Designing a minibinder for an epimerase family protein from Persephonella

The target is a Persephonella protein of the methylmalonyl-CoA/ethylmalonyl-CoA epimerase/glyoxalase I family, or possibly one domain of it.

Target sequence: MEFNVHHIAISVSDINKAVEFYSYFGFREVVDFTAGDNSFRIKHLKSGDFIIELFWFRDRVKTEKKELWEDLKINGYRHIAFKVNDIHKALEKLKQDGIAEEDTEVSTGKTGILYFFVKDPDGNFVEIVQDNRNL

Starting binder, 65 residues: GRMSALALAILVARLIRQLGDKGIRKRYRKRLMAARYEPDVLREIMRELREYVSPETIERVAASN

This is the structural model for those sequences.
Amino acid sequence: MEFNVHHIAISVSDINKAVEFYSYFGFREVVDFTAGDNSFRIKHLKSGDFIIELFWFRDRVKTEKKELWEDLKINGYRHIAFKVNDIHKALEKLKQDGIAEEDTEVSTGKTGILYFFVKDPDGNFVEIVQDNRNL
Amino acid sequence: GRMSALALAILVARLIRQLGDKGIRKRYRKRLMAARYEPDVLREIMRELREYVSPETIERVAASN
């Protein structure tokens, strides 16, 4: 029996803003479902073989977002990462487009990757990585 | 037609880079990041930026988007 990566789910406060934001990173909407009473909505965004599943709930619970290092200490799924071939060009572009803050810097991870973080419309962390390791 | 929230945020970001005064750029960048893609906040910032940049500059930057 073989298991393959299929999707991760993100609960969002504004599903249209979320679609637009993740479309910037190459995702395209392929599924759209709205409950008959409009109590919740589900969208699937696809990039290659990977899916982001967006949930919107009328009665959603908003949480306070923390700084990155404090956020990483919270148990559970933390963030999604997108791979790029040239992280310095990616950072320059994301700064120009106002997605990354001007003081964002590329860091070297303890595991040997280059990375930086941005935030989606709800303040969820999104990691950009350049991974030249031979794993 | 009506510009999406993301497209408006990108336009605002690029117009802020056109401002000559570093202090004003820094304040608008902070407001842009805090707006978290809220359209009403972005439209307010856009209205204010029109006092600093010409319609010709706005059209040029929008065309390069």

The target's site includes helical stretches at Lys17 to Tyr24 and Glu92 to Asp97, a loop from Gly98 to Glu102, and the segment from Lys119 to Gly123. Every structure and outcome here is a computer prediction, not a laboratory measurement. Each mutant carries swaps in the binder and is compared with the current lead, initially the starting design.

Problem: Is R29T predicted to weaken or strengthen the binder's grip?

Solution: Weaken it. Arg29, in the binder's second helix, forms a salt bridge with target Glu102 and hydrogen bonds to the backbone of Lys95 and Ala100. The mutant cannot be placed reliably on the target. Threonine may be too short to reach this loop, and its branching suits helices poorly.

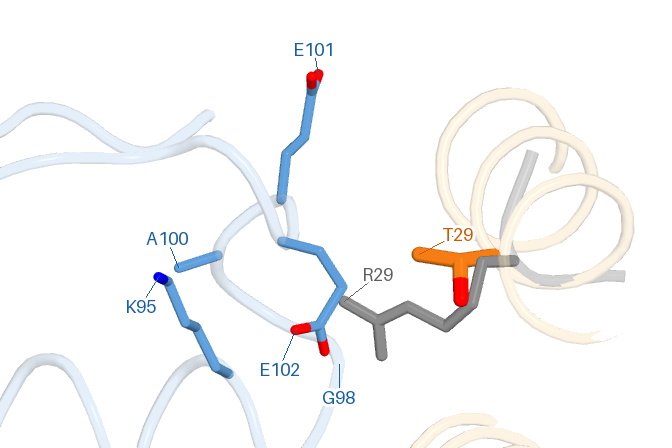
R29T near target Lys95, Ala100 and Glu102, with the old side chain gray, the new one orange and target residues blue. The close-ups each come from a single predicted structure, whose polar contacts are dashed; the discussion ignores those that don't recur across predictions.

Problem: Is Y37D a predicted upgrade?

Solution: No, a large downgrade. The binder's loop residue Tyr37 rests against target Phe21 and Pro121, and with aspartate no dependable binding arrangement emerges. A small, charged group is probably a poor substitute for a ring on this nonpolar patch.

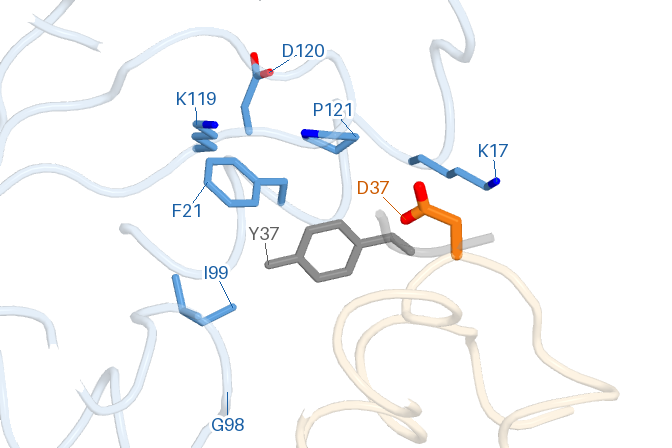
Y37D near target Phe21 and Pro121.

Problem: Is A13P a predicted gain, loss or neutral change for binding?

Solution: A large loss. Ala13, within the binder's first helix, sits against target Asp97. The mutant's placement is uncertain, plausibly because proline lacks a backbone hydrogen bond donor and distorts the helix.

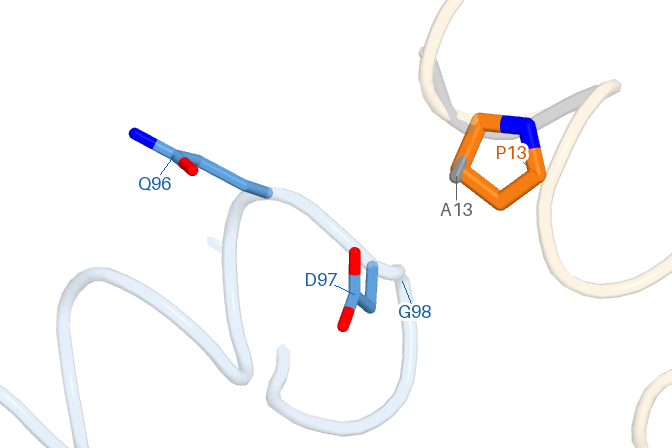
A13P laid onto the earlier design's pose, near target Gln96, Asp97 and Gly98.

Problem: Does E38H loosen or tighten the modelled grip?

Solution: It loosens it. Glu38, in the binder's loop, forms a salt bridge with target Lys17. Mostly neutral histidine cannot supply that negative charge, which may be why the mutant finds no convincing position.

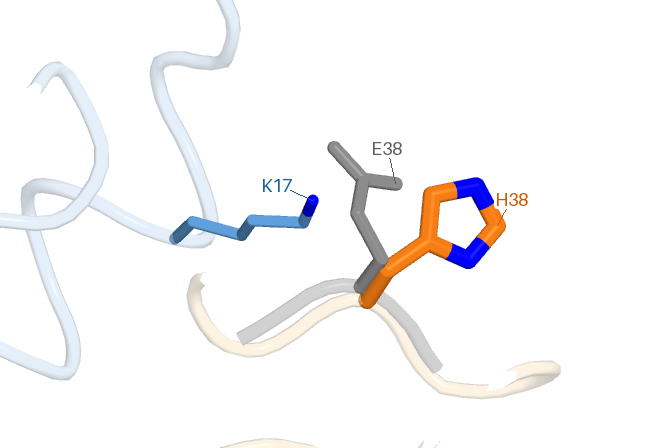
E38H beside target Lys17.

Problem: Do I10L, R29L, R36Y and Y37L together make a predicted upgrade?

Solution: No, a steep downgrade. In the current lead, Ile10 of the first helix meets target Tyr24 and Asp97, Arg29 holds the Glu102 loop, and Arg36 and Tyr37 touch Pro121. Replacing Arg36 removes a positive charge near target Lys119, yet the mutant has no trustworthy fit. No single swap can be blamed.

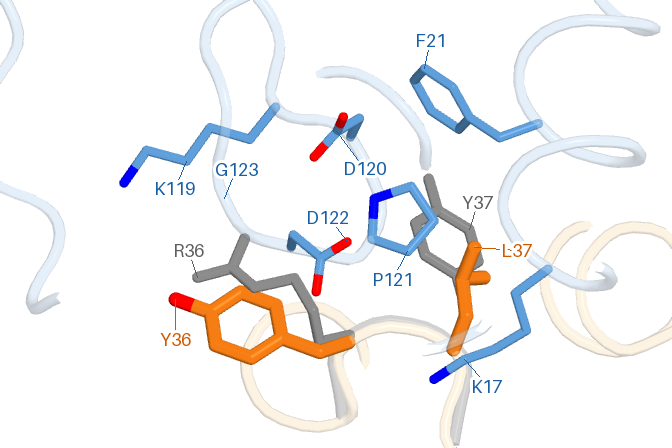
R36Y and Y37L laid onto the earlier design's pose, near target Phe21, Lys119 and Pro121.

Problem: Should R29Q be labelled a gain, a loss or neutral for predicted binding?

Solution: Gain, and it becomes the current lead. Binder Gln29 still lies against target Glu102 but gives up arginine's salt bridge and backbone hydrogen bonds, so the contacts do not explain the improvement. Unlike threonine, glutamine is fairly long and comfortable in helices, which may matter more here than charge.

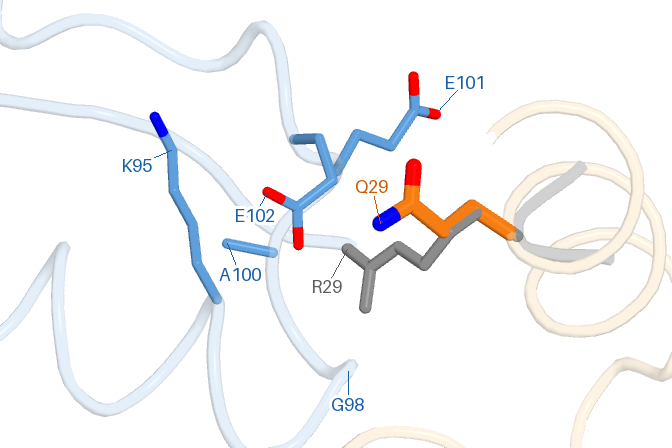
R29Q near target Lys95, Ala100 and Glu102.

Problem: Is E38D expected to weaken or strengthen the grip?

Solution: Neither, it is essentially unchanged, and the current lead stays. The shorter Asp38 only grazes target Lys17 where glutamate made a salt bridge. A nearby negative charge may be enough without close pairing.

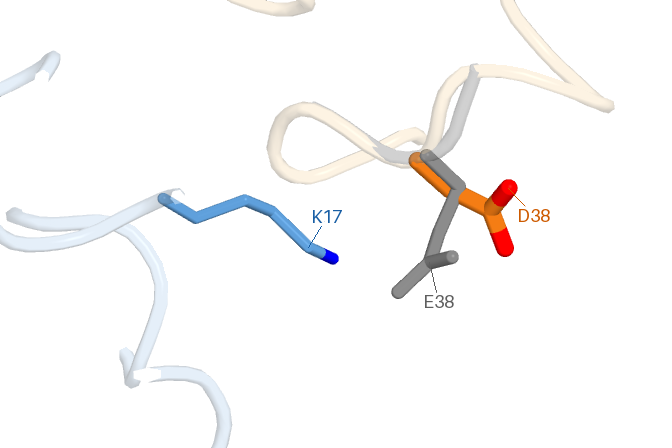
E38D beside target Lys17.

Problem: Is E38M a computed upgrade?

Solution: No, a large downgrade. Met38 makes no lasting contact, so the bridge to target Lys17 is gone. Binder Tyr37 leaves Phe21, and Ala5 loses its backbone hydrogen bond with Glu20. New links, including binder Arg17 to target Glu92, do not compensate. Together with the histidine and aspartate mutants, this suggests that position 38 needs an acid.

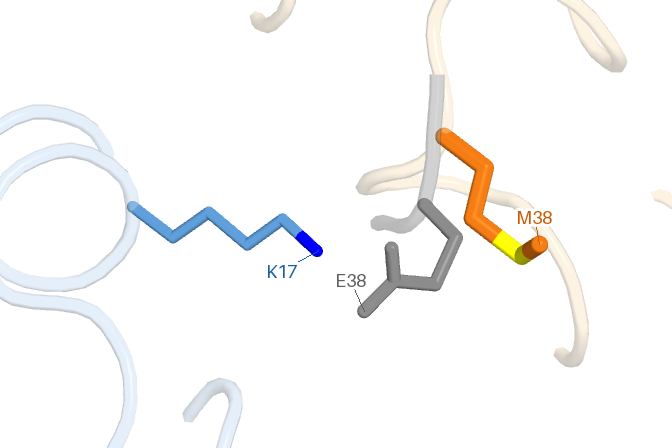
E38M beside target Lys17.

Problem: For predicted binding, is L32V a gain, a loss or neutral?

Solution: Loss. Leu32, in the binder's second helix, only brushes target Gly98, and valine has no persistent contact. Binder Gln29 gains a hydrogen bond to Glu102, but Leu6 leaves target Tyr24, Tyr37 leaves Phe21, and Ala5 loses its bond with Glu20. The branched valine may unsettle the helix and shift distant contacts.

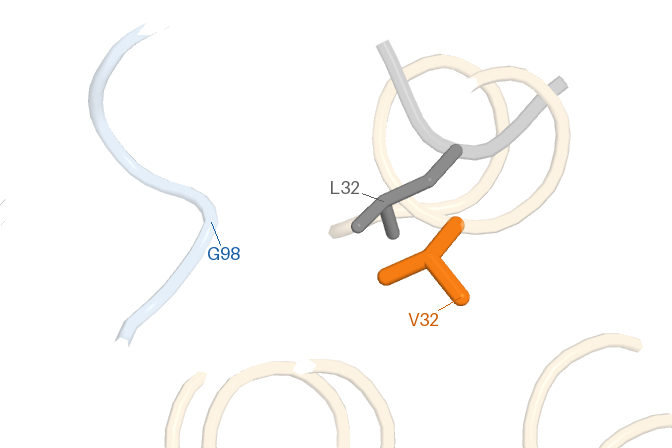
L32V near target Gly98.

Problem: Does M33W weaken or strengthen the computed hold on the target?

Solution: It weakens it. Met33, in the binder's second helix, touches target Gly98 and Glu101, while tryptophan spreads across Ile99, Ala100 and Glu101. However, the same contacts with target Glu20, Phe21 and Tyr24 disappear as with L32V. The bulky ring may gain local contact at the expense of the overall fit.

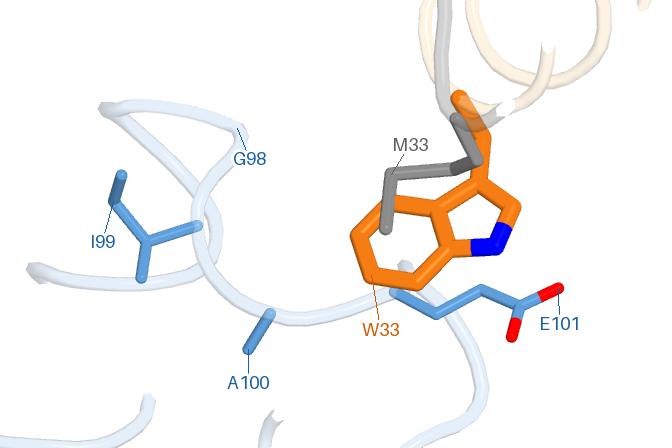
M33W against target residues Gly98 to Glu101.

Problem: Is A9R an upgrade in the predictions?

Solution: Yes, and it becomes the current lead. Ala9, in the binder's first helix, scarcely reaches target Asp97, whereas arginine hydrogen bonds to the backbone of Gly98. Binder Arg17 also gains a salt bridge with Glu92, and Tyr37 a backbone hydrogen bond with Lys17, although Ala5 loses its bond with Glu20. A long, positive donor likely suits this acidic neighborhood.

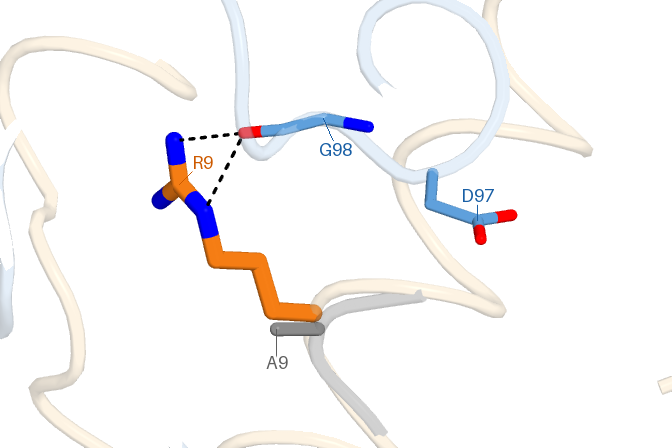
A9R near target Asp97 and Gly98.

Problem: Is the combination R14Y, R17Y, R36Q and P39G a modelled gain, loss or neutral change?

Solution: A large loss, with no reliable placement. In the current lead's first helix, Arg14 pairs with target Asp97, and Arg17 with Glu92 and Glu102. Binder Arg36 bonds to the backbone of Asp120, while Pro39, starting the third helix, skims Lys17. Removing positive charges opposite the acids is a likely cause, though no swap is isolated.

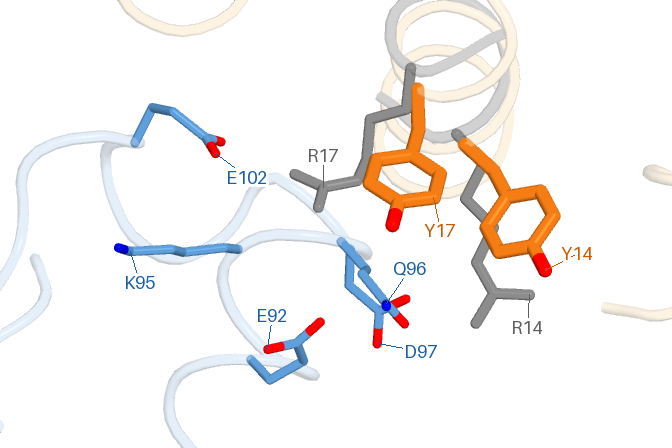
R17Y and R14Y near target Glu92, Asp97 and Glu102.

Problem: Are R9S, I24Q, Q29R and Y37F together predicted to weaken or strengthen the grip?

Solution: Weaken it. Binder Ser9 lacks arginine's hydrogen bond to target Gly98, while Arg29 restores the bridge to Glu102. Phe37 keeps Phe21 and Pro121 and adds Glu20, but loses the backbone bond with Lys17. Binder position 24, in the second helix, stays clear of the target. Undoing the earlier gains at 9 and 29 could account for the decline, so phenylalanine cannot be judged alone.

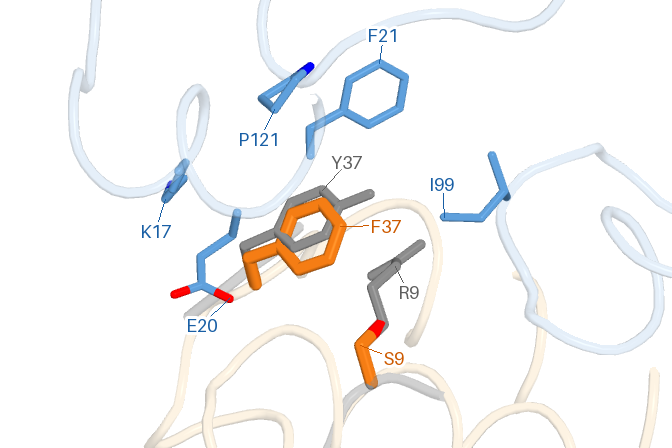
Y37F and R9S, with the old binder laid onto the new pose, near target Glu20, Phe21 and Pro121.

Problem: Do A5P, M33K, P39G and V41A add up to a predicted upgrade?

Solution: Yes, and all four pass into the current lead. Binder Lys33 keeps methionine's contact with target Glu101 and adds a salt bridge. Pro5 settles against target Lys17, which alanine only grazed, and sits at the start of the first helix, where proline is usually tolerated. Gly39 and Ala41, in the third helix, make no sustained contact, while Tyr37 now also reaches target Ile99. The new charge pair is a plausible contributor, but the credit cannot be divided.

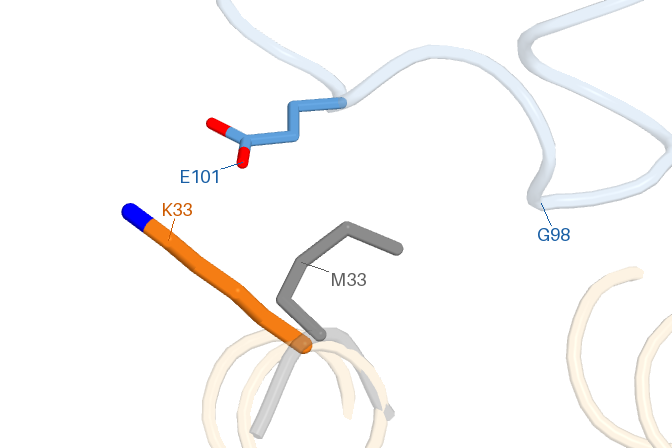
M33K near target Gly98 and Glu101.

Problem: Taken together, are S4K, L6F, R9L and K33Q a gain, a loss or neutral for expected binding?

Solution: A large loss, and the binder sits differently. Its loop residue 4 trades a hydrogen bond with target Glu20 for contacts with Lys95, Gly98 and Glu102. Phe6, in the first helix, extends from Glu20 to Phe21, Asp97 and Ile99. Leu9 meets Glu20 instead of bonding to Gly98, and Gln33 abandons Glu101. The new contacts apparently cannot replace those lost.

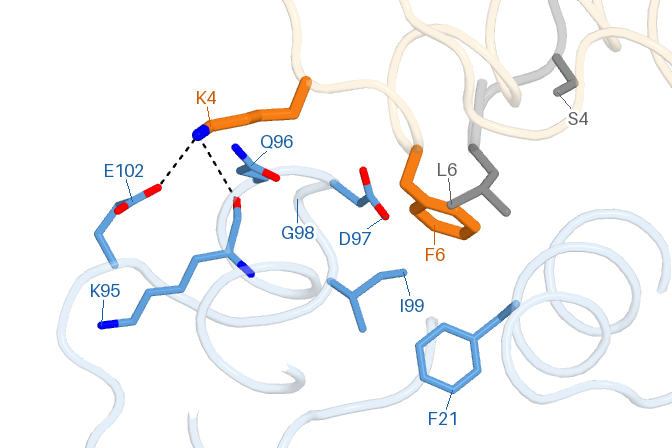
L6F and S4K near target Phe21, Lys95, Ile99 and Glu102.

Problem: Does I10L weaken or strengthen the predicted grip?

Solution: It weakens it greatly. Binder Ile10 touches both Tyr24 and Asp97 of the target, while leucine keeps only Asp97. The two side chains are the same size, so the position of the branch probably matters in these surroundings.

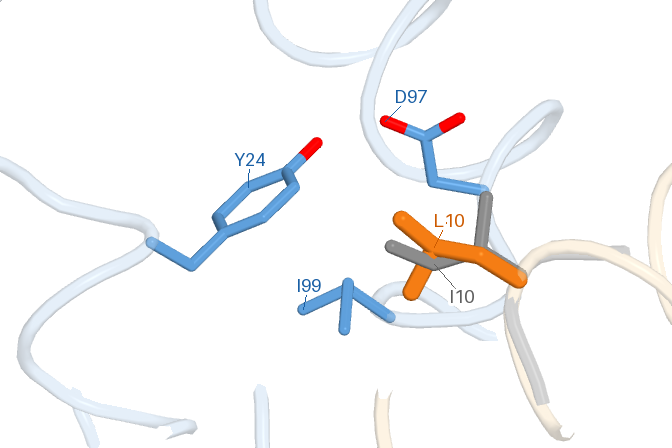
I10L near target Tyr24, Asp97 and Ile99.

Problem: Is the set L6F, I10L, L32M and E38K a modelled upgrade?

Solution: No, a downgrade. Binder Phe6 adds target Phe21, Tyr24 and Ile99 to its Glu20 contact, and Leu10 keeps Tyr24 this time. However, Met32 has no stable contact, Tyr37 leaves Ile99, and Lys38 replaces the salt bridge with a like charge that just brushes target Lys17. The decline is smaller than for I10L alone, so another swap, perhaps L6F, may partly compensate.

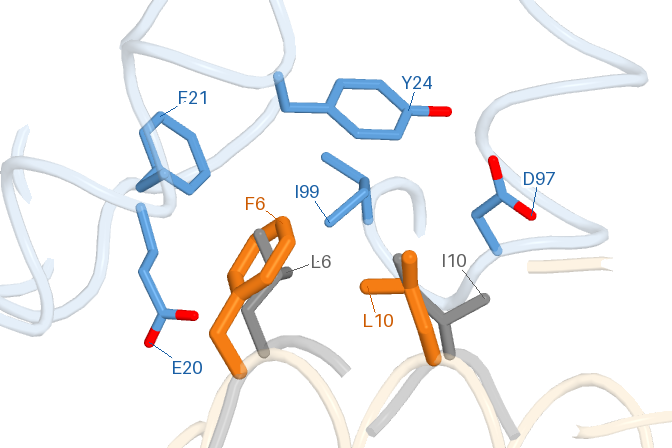
L6F and I10L near target Glu20, Phe21, Tyr24, Asp97 and Ile99.

The best design overall carries A5P, A9R, R29Q, M33K, P39G and V41A. It is predicted to bind far better than the starting design, with a confidently modelled interface.

Final sequence: GRMSPLALRILVARLIRQLGDKGIRKRYQKRLKAARYEGDALREIMRELREYVSPETIERVAASN

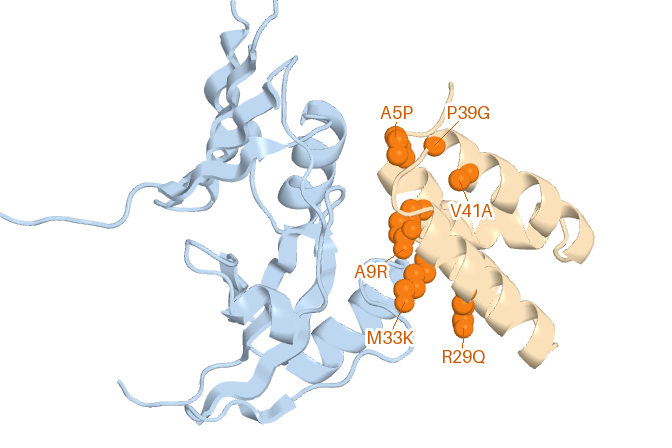
The final complex, with the target pale blue, the binder pale orange and side chains that differ from the start as orange spheres.

The predictions favor a binder that meets the target's acidic residues with long, positive side chains: Arg14 at Asp97, Arg17 at Glu92 and Glu102, and Lys33 at Glu101, with Arg9 bonding to the Gly98 backbone. Of these, only Arg9 is tested alone. Binder position 29 is an exception, where neutral glutamine does better than arginine.

They also favor isoleucine at binder position 10 against target Tyr24, a ring at 37 over Phe21, Ile99 and Pro121, and an acid at 38 facing Lys17. The binder's Ser4, Pro5 and Leu6 cover target Lys17 and Glu20, while Ala13 fits against Asp97. The changes to avoid are proline within the first helix at 13, leucine at 10, threonine at 29, valine at 32, tryptophan at 33, aspartate at 37 and loss of the negative charge at 38.